# Antibody Fv interface with a Chloroflexota ribonuclease P protein

The target is the protein component of ribonuclease P from Chloroflexota, part of the enzyme that trims the 5′ ends of precursor tRNAs. The site combines a short strand and loop near the N-terminus with loops and helices in the C-terminal portion, and offers both charged and nonpolar side chains. All structures and binding changes described here come from a computational model, not from measurement.

Target sequence: MKKELRIRKPLDFSHVYTNGRSWVNGLLVLKALHVDNSHESRFGFTVARRTGNTVVRNTVKRRLRESVRHTLVKDGWDMIFVARQKAAVVSYQELRDAVQSILSKANLLTIDRQEKT

Starting Fv: VH: EVQLQESGPSLVKPSQTLSLTCSVTGDSVSNGAWSWIRKFPGNKLEYMGYIYYNSIESYHPSLKSRISITRDTSKNQYYLQLNSVTTEDTATYYCASSLLTVWGAGTTVTVSS VL: DIVLTQSPATLSVTPGDSVSLSCRASQSVELDLHWYQQKSHESPRLLIKYADELTSGIPSRFSGSGSGTDFTLSINSVETEDFGMYFCQQDVNFLITFGGGTKLEIK

Backbone model:
């Protein structure tokens, strides 16, 4: 599996929050901004402030990042996944299913592998 | 796959303490939250409370003074203790996973002289 | 406390009919409304989570809709195994309450 690319610059996060589209399900908010079809997709991960203490939030963020790493997505997007409060109390498999579901809702899933590019 | 099973007495006398055990397989009771629910005669469901990281997030307000939920991570079990029971506590008691996605089979407890 | 009011209390139908069950919350529960089925001598079974998300293994004749205060569970073409109790449940802010239930019975 190709390692996912991370959104690193604060301005790039701000662009997604300001100009992107949003989707919601029971566990997640997805904010996504189309950049360029030749652009590899990049990922950001955050956890809602009321989710818990630092240990809880870091655990949720780590599980969320791992779930997205195992999911095939379209290229050309900057995507920020925001874990909602309930993400702290669900199983890893429930979190994985929520990632699949929100990406399907946004029409960002793909079956095409982009290996060895 | 998560599975839950309740165990404990089927008959308790008024003023005594009701104690139930939930045995969990397929996940650890040290993760997330673990709940107790009861169903009264007449099919009314009542959420009783749960345990999360050594805290109870409450609970039906009328139970707060007499309920205790605890766990034993070495046995992968969690427990309900309900003090000073009356005949109004006669119900089927369920344990359930954090967001009530998986339920135990239930155990019927009668409070009677 | 958030009160969930289910209606009707009893719904008598013939297999093959399509039905809708209502759940009304006393204040907004956003999307945090879930539907359960409970048959005699069984534990509750989660059907719909977060208003409209069908649980894995539940037949597609079940669907959910609504947000905020007004929610509906729909069953297209009721089958004989669908008779039993249906409960709504909310957990906004982890303050869990249940509706009083709707009994779905054969006419």
């Amino acid at each position: 599996m190709k390692k996912e690319l991370r959104i690193r610059k604060p301005l790039d996060f701000s662009h997604v929050y300001t100009n992107g589209r949003s989707w919601v399900n029971g566990l997640l908010v997805l904010k996504a901004l189309h950049v360029d079809n030749s652009h590899e997709s990049r990922f950001g991960f955050t956890v809602a402030r009321r989710t818990g203490n630092t240990v809880v939030r870091n655990t949720v963020k780590r599980r969320l990042r791992e779930s997205v790493r195992h999911t095939l997505v379209k290229d050309g997007w900057d995507m920020i996944f925001v874990a909602r409060q309930k993400a702290a109390v669900v199983s890893y498999q429930e979190l994985r299913d929520a990632v699949q579901s929100i990406l399907s809702k946004a029409n960002l899933l793909t079956i095409d592998r982009q290996e060895k590019t | 796959e998560v599975q839950l099973q309740e165990s404990g007495p089927s008959l308790v006398k008024p003023s005594q303490t009701l104690s139930l055990t939930c045995s969990v397989t397929g996940d650890s009771v040290s993760n997330g939250a673990w709940s107790w629910i009861r169903k009264f005669p007449g099919n009314k469901l009542e959420y009783m409370g749960y345990i999360y990281y050594n805290s109870i997030e409450s609970y039906h307000p009328s139970l707060k003074s007499r309920i205790s939920i605890t766990r034993d991570t070495s046995k992968n079990q969690y427990y309900l203790q309900l003090n000073s029971v009356t005949t109004e506590d006669t119900a089927t008691y369920y344990c359930a996973s954090s967001l009530l996605t998986v339920w135990g089979a239930g155990t019927t407890v009668t409070v009677s002289s | 406390d958030i009160v969930l009011t289910q209606s009707p209390a009893t719904l008598s139908v013939t297999p093959g009919d399509s039905v809708s069950l209502s759940c009304r919350a006393s204040q907004s529960v956003e999307l945090d409304l879930h539907w359960y089925q409970q048959k005699s001598h069984e534990s509750p079974r989660l059907l719909i989570k977060y208003a409209d998300e069908l649980t894995s293994g539940i037949p597609s004749r079940f669907s959910g809709s609504g947000s905020g205060t007004d929610f509906t569970l729909s069953i297209n073409s009721v089958e004989t195994e669908d008779f039993g109790m249906y409960f709504c449940q909310q957990d906004v802010n982890f303050l869990i309450t249940f509706g009083g239930g709707t009994k779905l019975e054969i006419k």

Numbering is sequential along each chain. Antibody residues are marked heavy or light, and each candidate is built on and compared with the current lead, initially the starting Fv.

## The light-chain loops

The first candidate is light D91S/F94S, in CDR-L3. Light Asp91 forms a salt bridge and a backbone hydrogen bond with target Lys86, while light Phe94 rests against target Gln85, Lys86 and Val89. The pair is predicted to be a loss for binding. The model cannot place the variant reliably, perhaps because two serines replace neither the charge nor the aromatic surface.

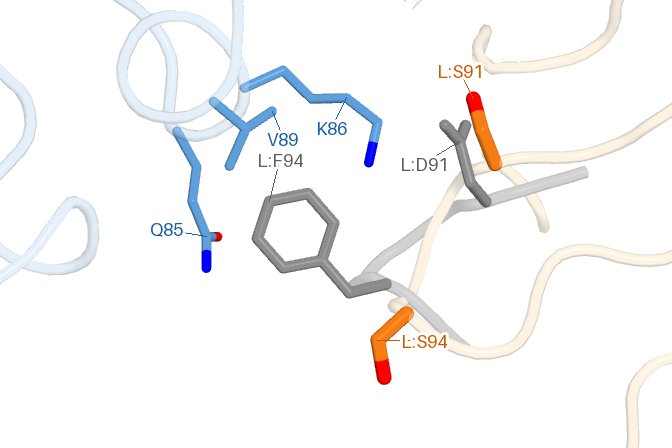
Light D91S/F94S beside target Gln85, Lys86 and Val89, with old side chains in gray, new ones in orange and target residues in blue. Here and below, any dashes link polar atoms that lie close in one sampled model; the text counts only contacts that most of the models share.

In light L31I/Y50D, the original leucine contacts target Val24, and the tyrosine lies against target Gly26 and Lys86. This variant is expected to gain substantial affinity and becomes the current lead. Light Ile31 reaches target Val24 and Asn25, light Asp50 hydrogen-bonds to the target Gly26 backbone, and heavy Ser98 gains a hydrogen bond to target Glu94. A compact acid may suit this basic neighborhood better than a ring, although the two contributions cannot be separated.

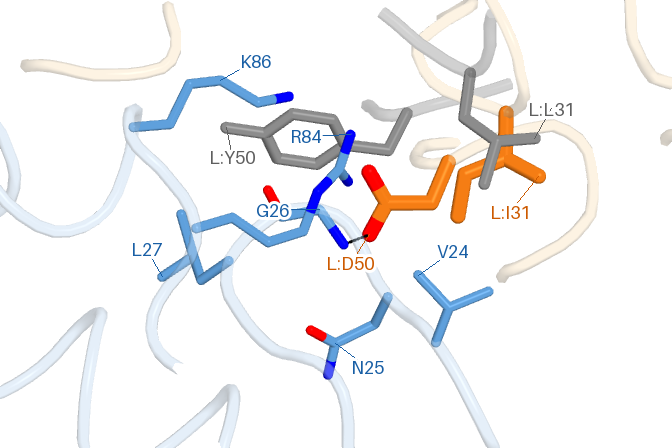
Light L31I/Y50D with target Val24, Asn25, Gly26, Leu27, Arg84 and Lys86.

Light D32E lengthens an aspartate that now forms salt bridges with both target Arg84 and Lys86. Taken on its own, it appears to disfavor predicted binding strongly. Both bridges survive, but light Ile31 loses target Val24. The extra methylene may disturb the fit of CDR-L1 even though the charge is preserved.

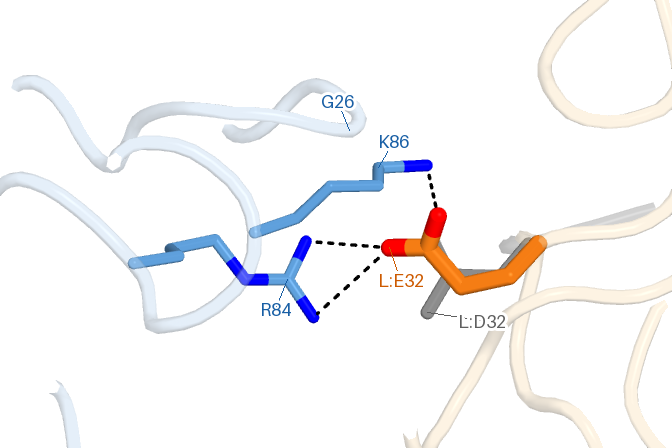
Light D32E with target Gly26, Arg84 and Lys86.

## The surroundings of heavy Leu99

Heavy G32S/L99W alters a CDR-H1 glycine that grazes target Val89, Val90 and Ser91, and a CDR-H3 leucine that contacts target Val90 and Glu94. The predicted annotation is strongly affinity-reducing. The serine meets target Val90 and the tryptophan covers target Lys86, Val89 and Val90, but heavy Ala33 and Tyr50 lose target Val89. The bulky indole may displace its neighbors, though the serine could share responsibility.

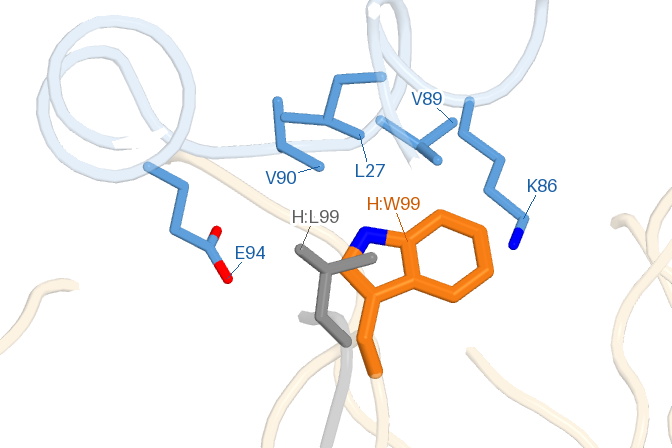
Heavy L99W with target Leu27, Lys86, Val89, Val90 and Glu94.

The next candidate combines heavy L99V with light D32N, changing the same leucine and the aspartate between target Arg84 and Lys86. The combination is a computed loss for binding. The valine touches target Lys86 and Glu94 but not Val90, and the asparagine trades both salt bridges for hydrogen bonds to target Arg84 and the Gly26 backbone. Either the shorter nonpolar reach or the missing charge could be responsible.

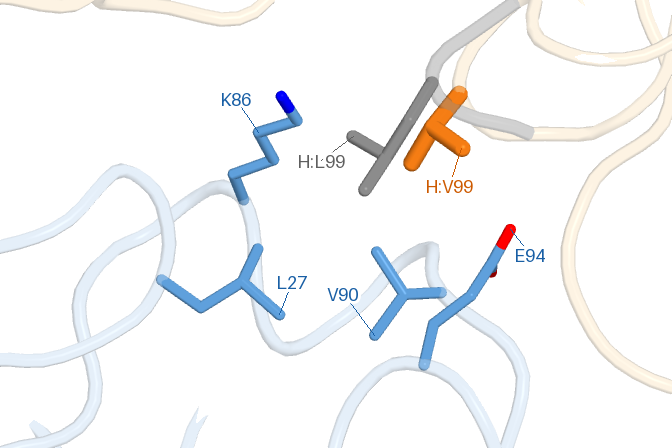
Heavy L99V with target Leu27, Lys86, Val90 and Glu94.

## CDR-L2 and the target Gly26 loop

Light D50S replaces the aspartate that hydrogen-bonds to the target Gly26 backbone. The variant is expected to lose affinity. Serine keeps that bond, while heavy Tyr50 loses contact with target Val89. The hydrogen bond alone therefore seems insufficient, and the negative charge probably helps near the target's basic residues.

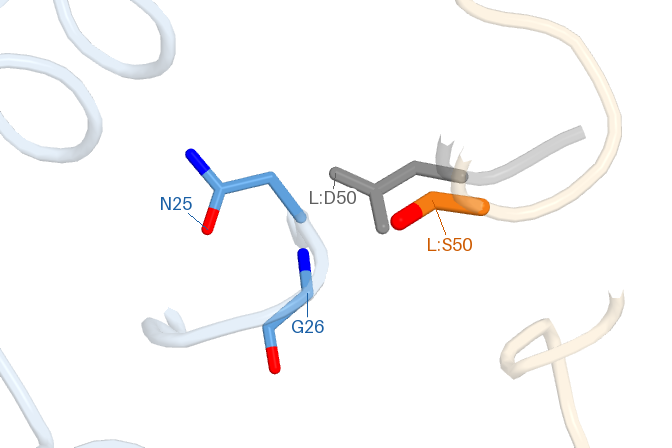
Light D50S with target Asn25 and Gly26.

Light D50H puts an imidazole in place of the same Gly26-bound aspartate. By itself, it appears to disfavor modelled binding sharply. No dependable binding geometry emerges, so its contacts are unknown. Histidine adds bulk as well as removing the negative charge, which may be why it fares worse than serine.

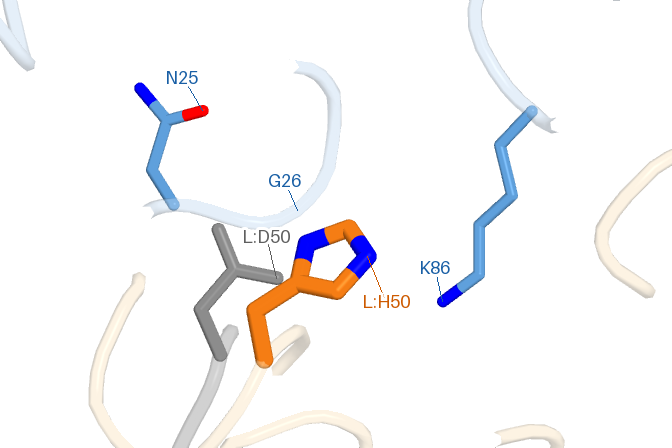
Light D50H with target Asn25, Gly26 and Lys86.

## The CDR3 loops and their CDR1 neighbors

Heavy T101S trims a CDR-H3 threonine that only brushes target Glu94. Its predicted annotation is affinity-neutral, and the lead is unchanged. Serine makes the same marginal contact, suggesting that the threonine methyl group contributes little.

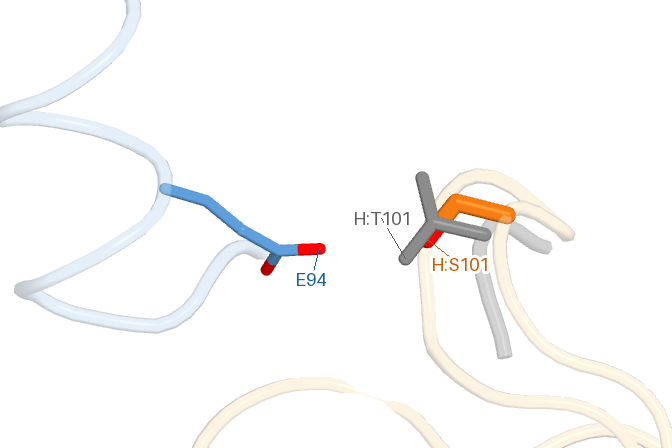
Heavy T101S with target Glu94.

Light D91S/F94M changes the aspartate paired with target Lys86 and the phenylalanine against target Gln85, Lys86 and Val89. It is predicted to be a large loss for binding. Methionine reaches the same three residues, whereas serine offers target Lys86 only a hydrogen bond. The missing salt bridge is a plausible cause, but a flexible methionine may also be a poor substitute for the ring.

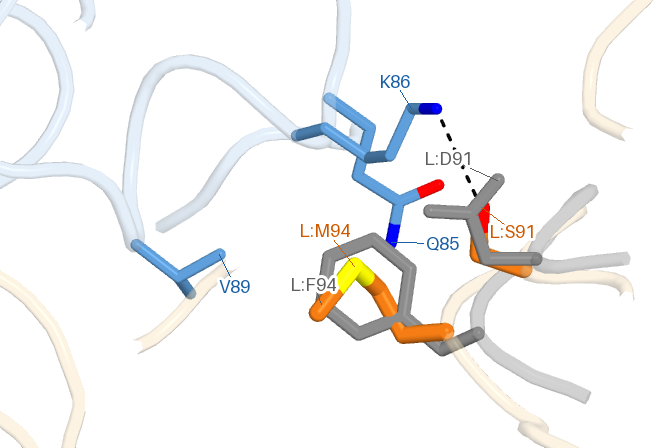
Light D91S/F94M with target Gln85, Lys86 and Val89.

Heavy G32A adds a methyl group to the glycine that skims target Val89, Val90 and Ser91. The variant is expected to gain affinity and becomes the current lead. Alanine packs against target Val90 and Ser91, although heavy Tyr50 loses target Val89 and heavy Leu99 loses target Glu94. The methyl probably fills a small gap and may also stiffen the loop.

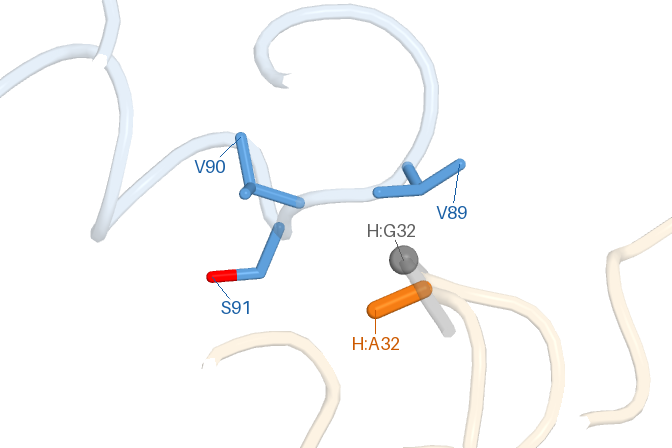
Heavy G32A with target Val89, Val90 and Ser91.

Heavy S98G with light H34Y changes a serine hydrogen-bonded to target Glu94 and a histidine at the fringe of target Lys86. Taken together, they appear to disfavor computed binding. Glycine makes no stable target contact, and heavy Leu99 loses target Leu27. New hydrogen bonds, from light Tyr34 to target Lys86 and from heavy Thr101 to target Glu94, apparently fail to compensate.

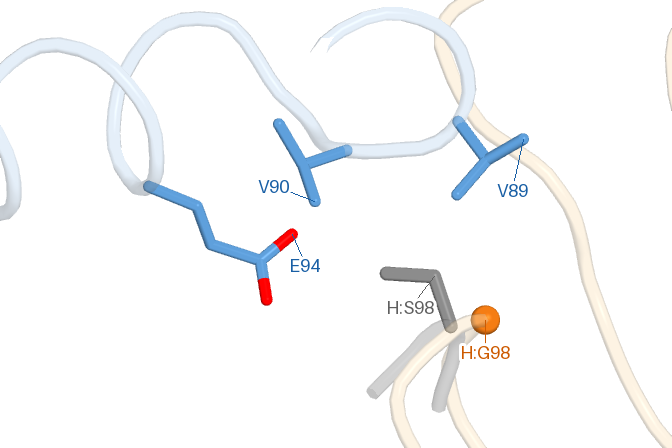
Heavy S98G with target Val89, Val90 and Glu94.

## Acidic residues of the light chain

Light D50Q/E53L replaces two CDR-L2 acids, hydrogen-bonded respectively to the target Gly26 backbone and target Ser101. The predicted annotation is strongly affinity-reducing. The modelled complex is too uncertain to assign contacts. Removing two negative charges plausibly weakens attraction to a surface bearing target Lys86 and Lys105.

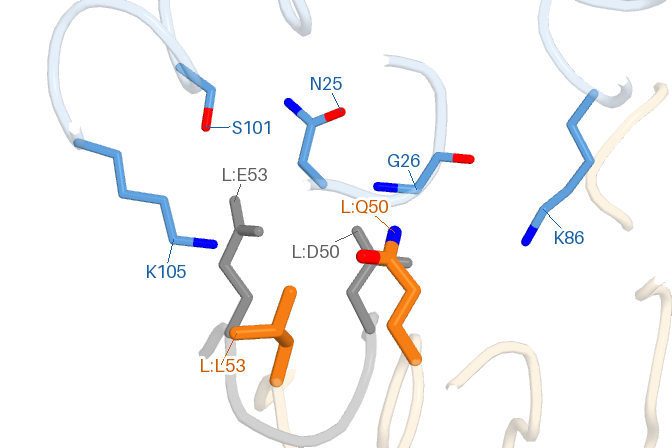
Light D50Q/E53L with target Asn25, Gly26, Lys86, Ser101 and Lys105.

Light E30N/E53L pairs the same change opposite target Ser101 with replacement of a glutamate salt-bridged to target Arg84. This is a predicted loss for binding. The asparagine has no persistent partner, the leucine scarcely reaches target Ser101, and heavy Leu99 loses target Leu27. Two polar interactions disappear without replacement, and their separate costs are unknown.

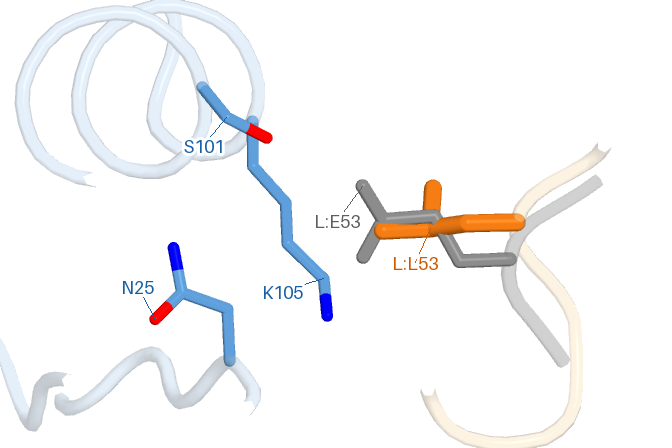
Light E53L with target Asn25, Ser101 and Lys105.

## CDR-H3 and target Glu94

Heavy S98T/T101R alters the serine hydrogen-bonded to target Glu94 and the threonine that lightly touches it. The variant is expected to lose affinity. Heavy Thr98 instead contacts target Val89 and Val90, hydrogen-bonding to the Val89 backbone, while heavy Arg101 forms a salt bridge with target Glu94. These contacts look favorable and do not explain the result.

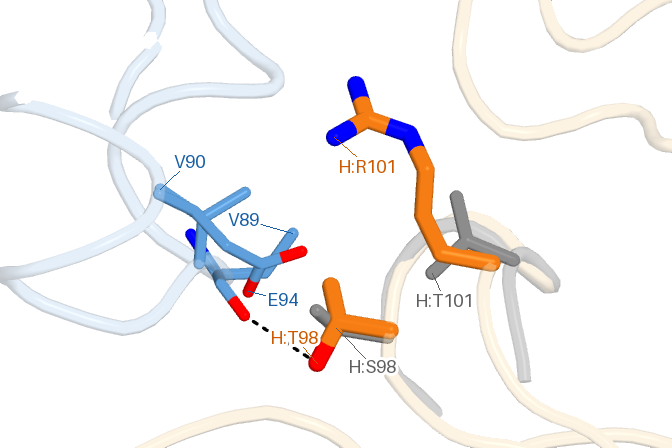
Heavy S98T/T101R with target Val89, Val90 and Glu94.

## The CDR1 loops and target residues 84–91

Heavy N31S with light I31F changes an asparagine at the edge of target Val90 and Ser91, and the isoleucine against target Val24 and Asn25. As a pair, they appear to disfavor predicted binding strongly. Heavy Ser31 gains a backbone hydrogen bond to target Arg63, and light Phe31 adds target Arg84 to the isoleucine's contacts. The ring may crowd that arginine, but the contacts give no clear explanation.

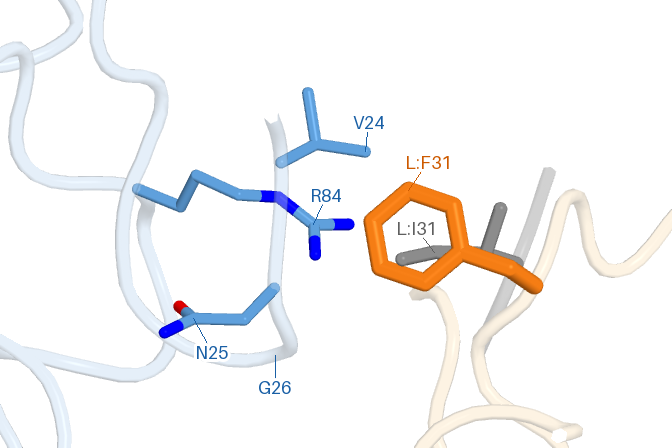
Light I31F with target Val24, Asn25, Gly26 and Arg84.

Light D32E is next applied to the lead carrying heavy Ala32, where the aspartate still bridges target Arg84 and Lys86. Its predicted annotation is again strongly affinity-reducing. Both salt bridges remain, and this time light Ile31 keeps target Val24, so loss of that contact cannot be the general explanation. The geometry of the shorter acid probably matters.

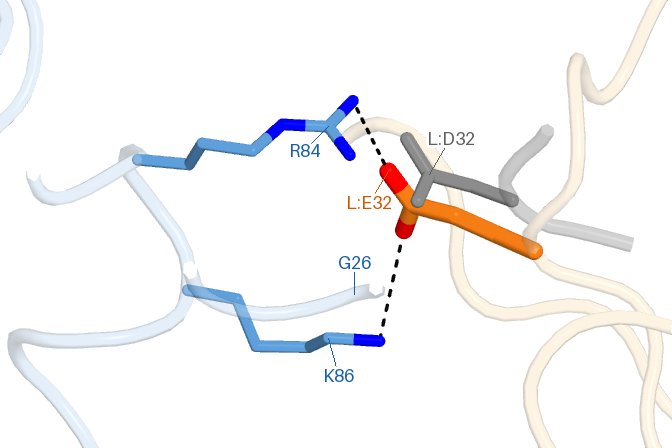
Light D32E with target Gly26, Arg84 and Lys86.

Heavy A32L with light D91N alters the alanine against target Val90 and Ser91, and the aspartate salt-bridged to target Lys86. The combination is a large computed loss for binding. Leucine keeps the alanine's partners, but the backbone hydrogen bond between heavy Ala33 and target Val89 disappears, as does the bond from heavy Ser98 to target Glu94. Asparagine reduces the salt bridge to a hydrogen bond. Crowding and lost charge may both contribute.

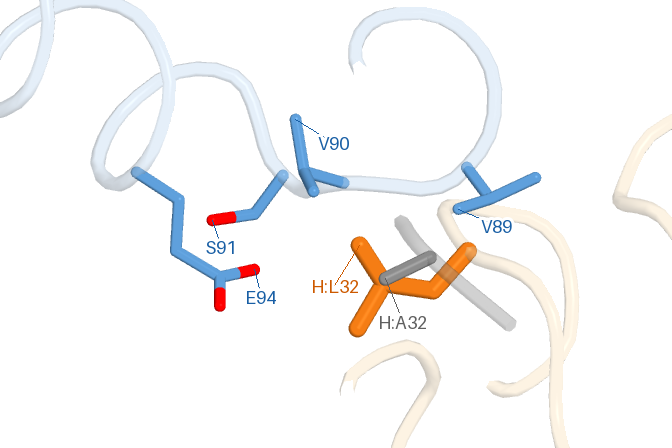
Heavy A32L with target Val89, Val90, Ser91 and Glu94.

## The assembled interface

The best design overall carries light L31I/Y50D and heavy G32A. It is predicted to bind far better than the starting Fv, with moderate confidence in the modelled interface.

Final Fv: VH: EVQLQESGPSLVKPSQTLSLTCSVTGDSVSNAAWSWIRKFPGNKLEYMGYIYYNSIESYHPSLKSRISITRDTSKNQYYLQLNSVTTEDTATYYCASSLLTVWGAGTTVTVSS VL: DIVLTQSPATLSVTPGDSVSLSCRASQSVEIDLHWYQQKSHESPRLLIKDADELTSGIPSRFSGSGSGTDFTLSINSVETEDFGMYFCQQDVNFLITFGGGTKLEIK

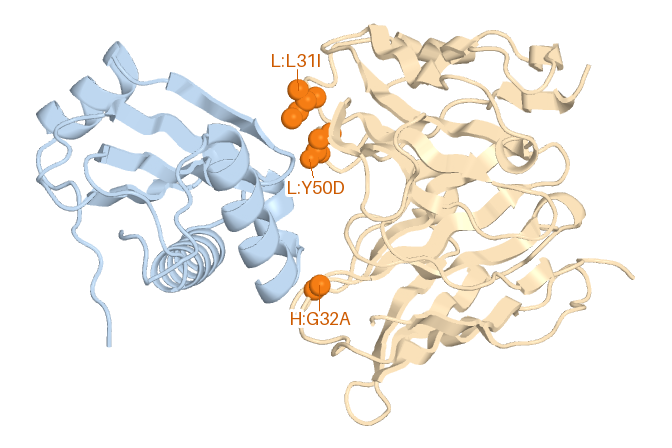
The whole final complex, with the target in pale blue, the antibody in pale orange and side chains that differ from the start as orange spheres.

The predictions favor an acidic light chain facing target Arg84 and Lys86, with salt bridges from light Glu30, Asp32 and Asp91. Light position 32 prefers aspartate even to glutamate. Light position 50 favors a short acid at the target Gly26 backbone, and light Glu53 supplies a hydrogen bond to target Ser101.

Closely fitted nonpolar groups complete the interface: light Ile31 at target Val24 and Asn25, light Phe94 at target Lys86 and Val89, heavy Leu99 at target Leu27 and Val90, and the small heavy Ala32 at target Val90 and Ser91. Heavy Ala33 and Tyr52 hydrogen-bond to the target backbone at Val89 and Ala88, respectively, and the heavy Ser98 hydroxyl engages target Glu94. Heavy position 101 accepts serine or threonine.

The predictions argue against neutralizing the light-chain acids or placing bulkier residues at light 31, heavy 32 or heavy 99, although much of that evidence comes from paired mutations. At this site, matched charge and size appear to matter more than added contacts.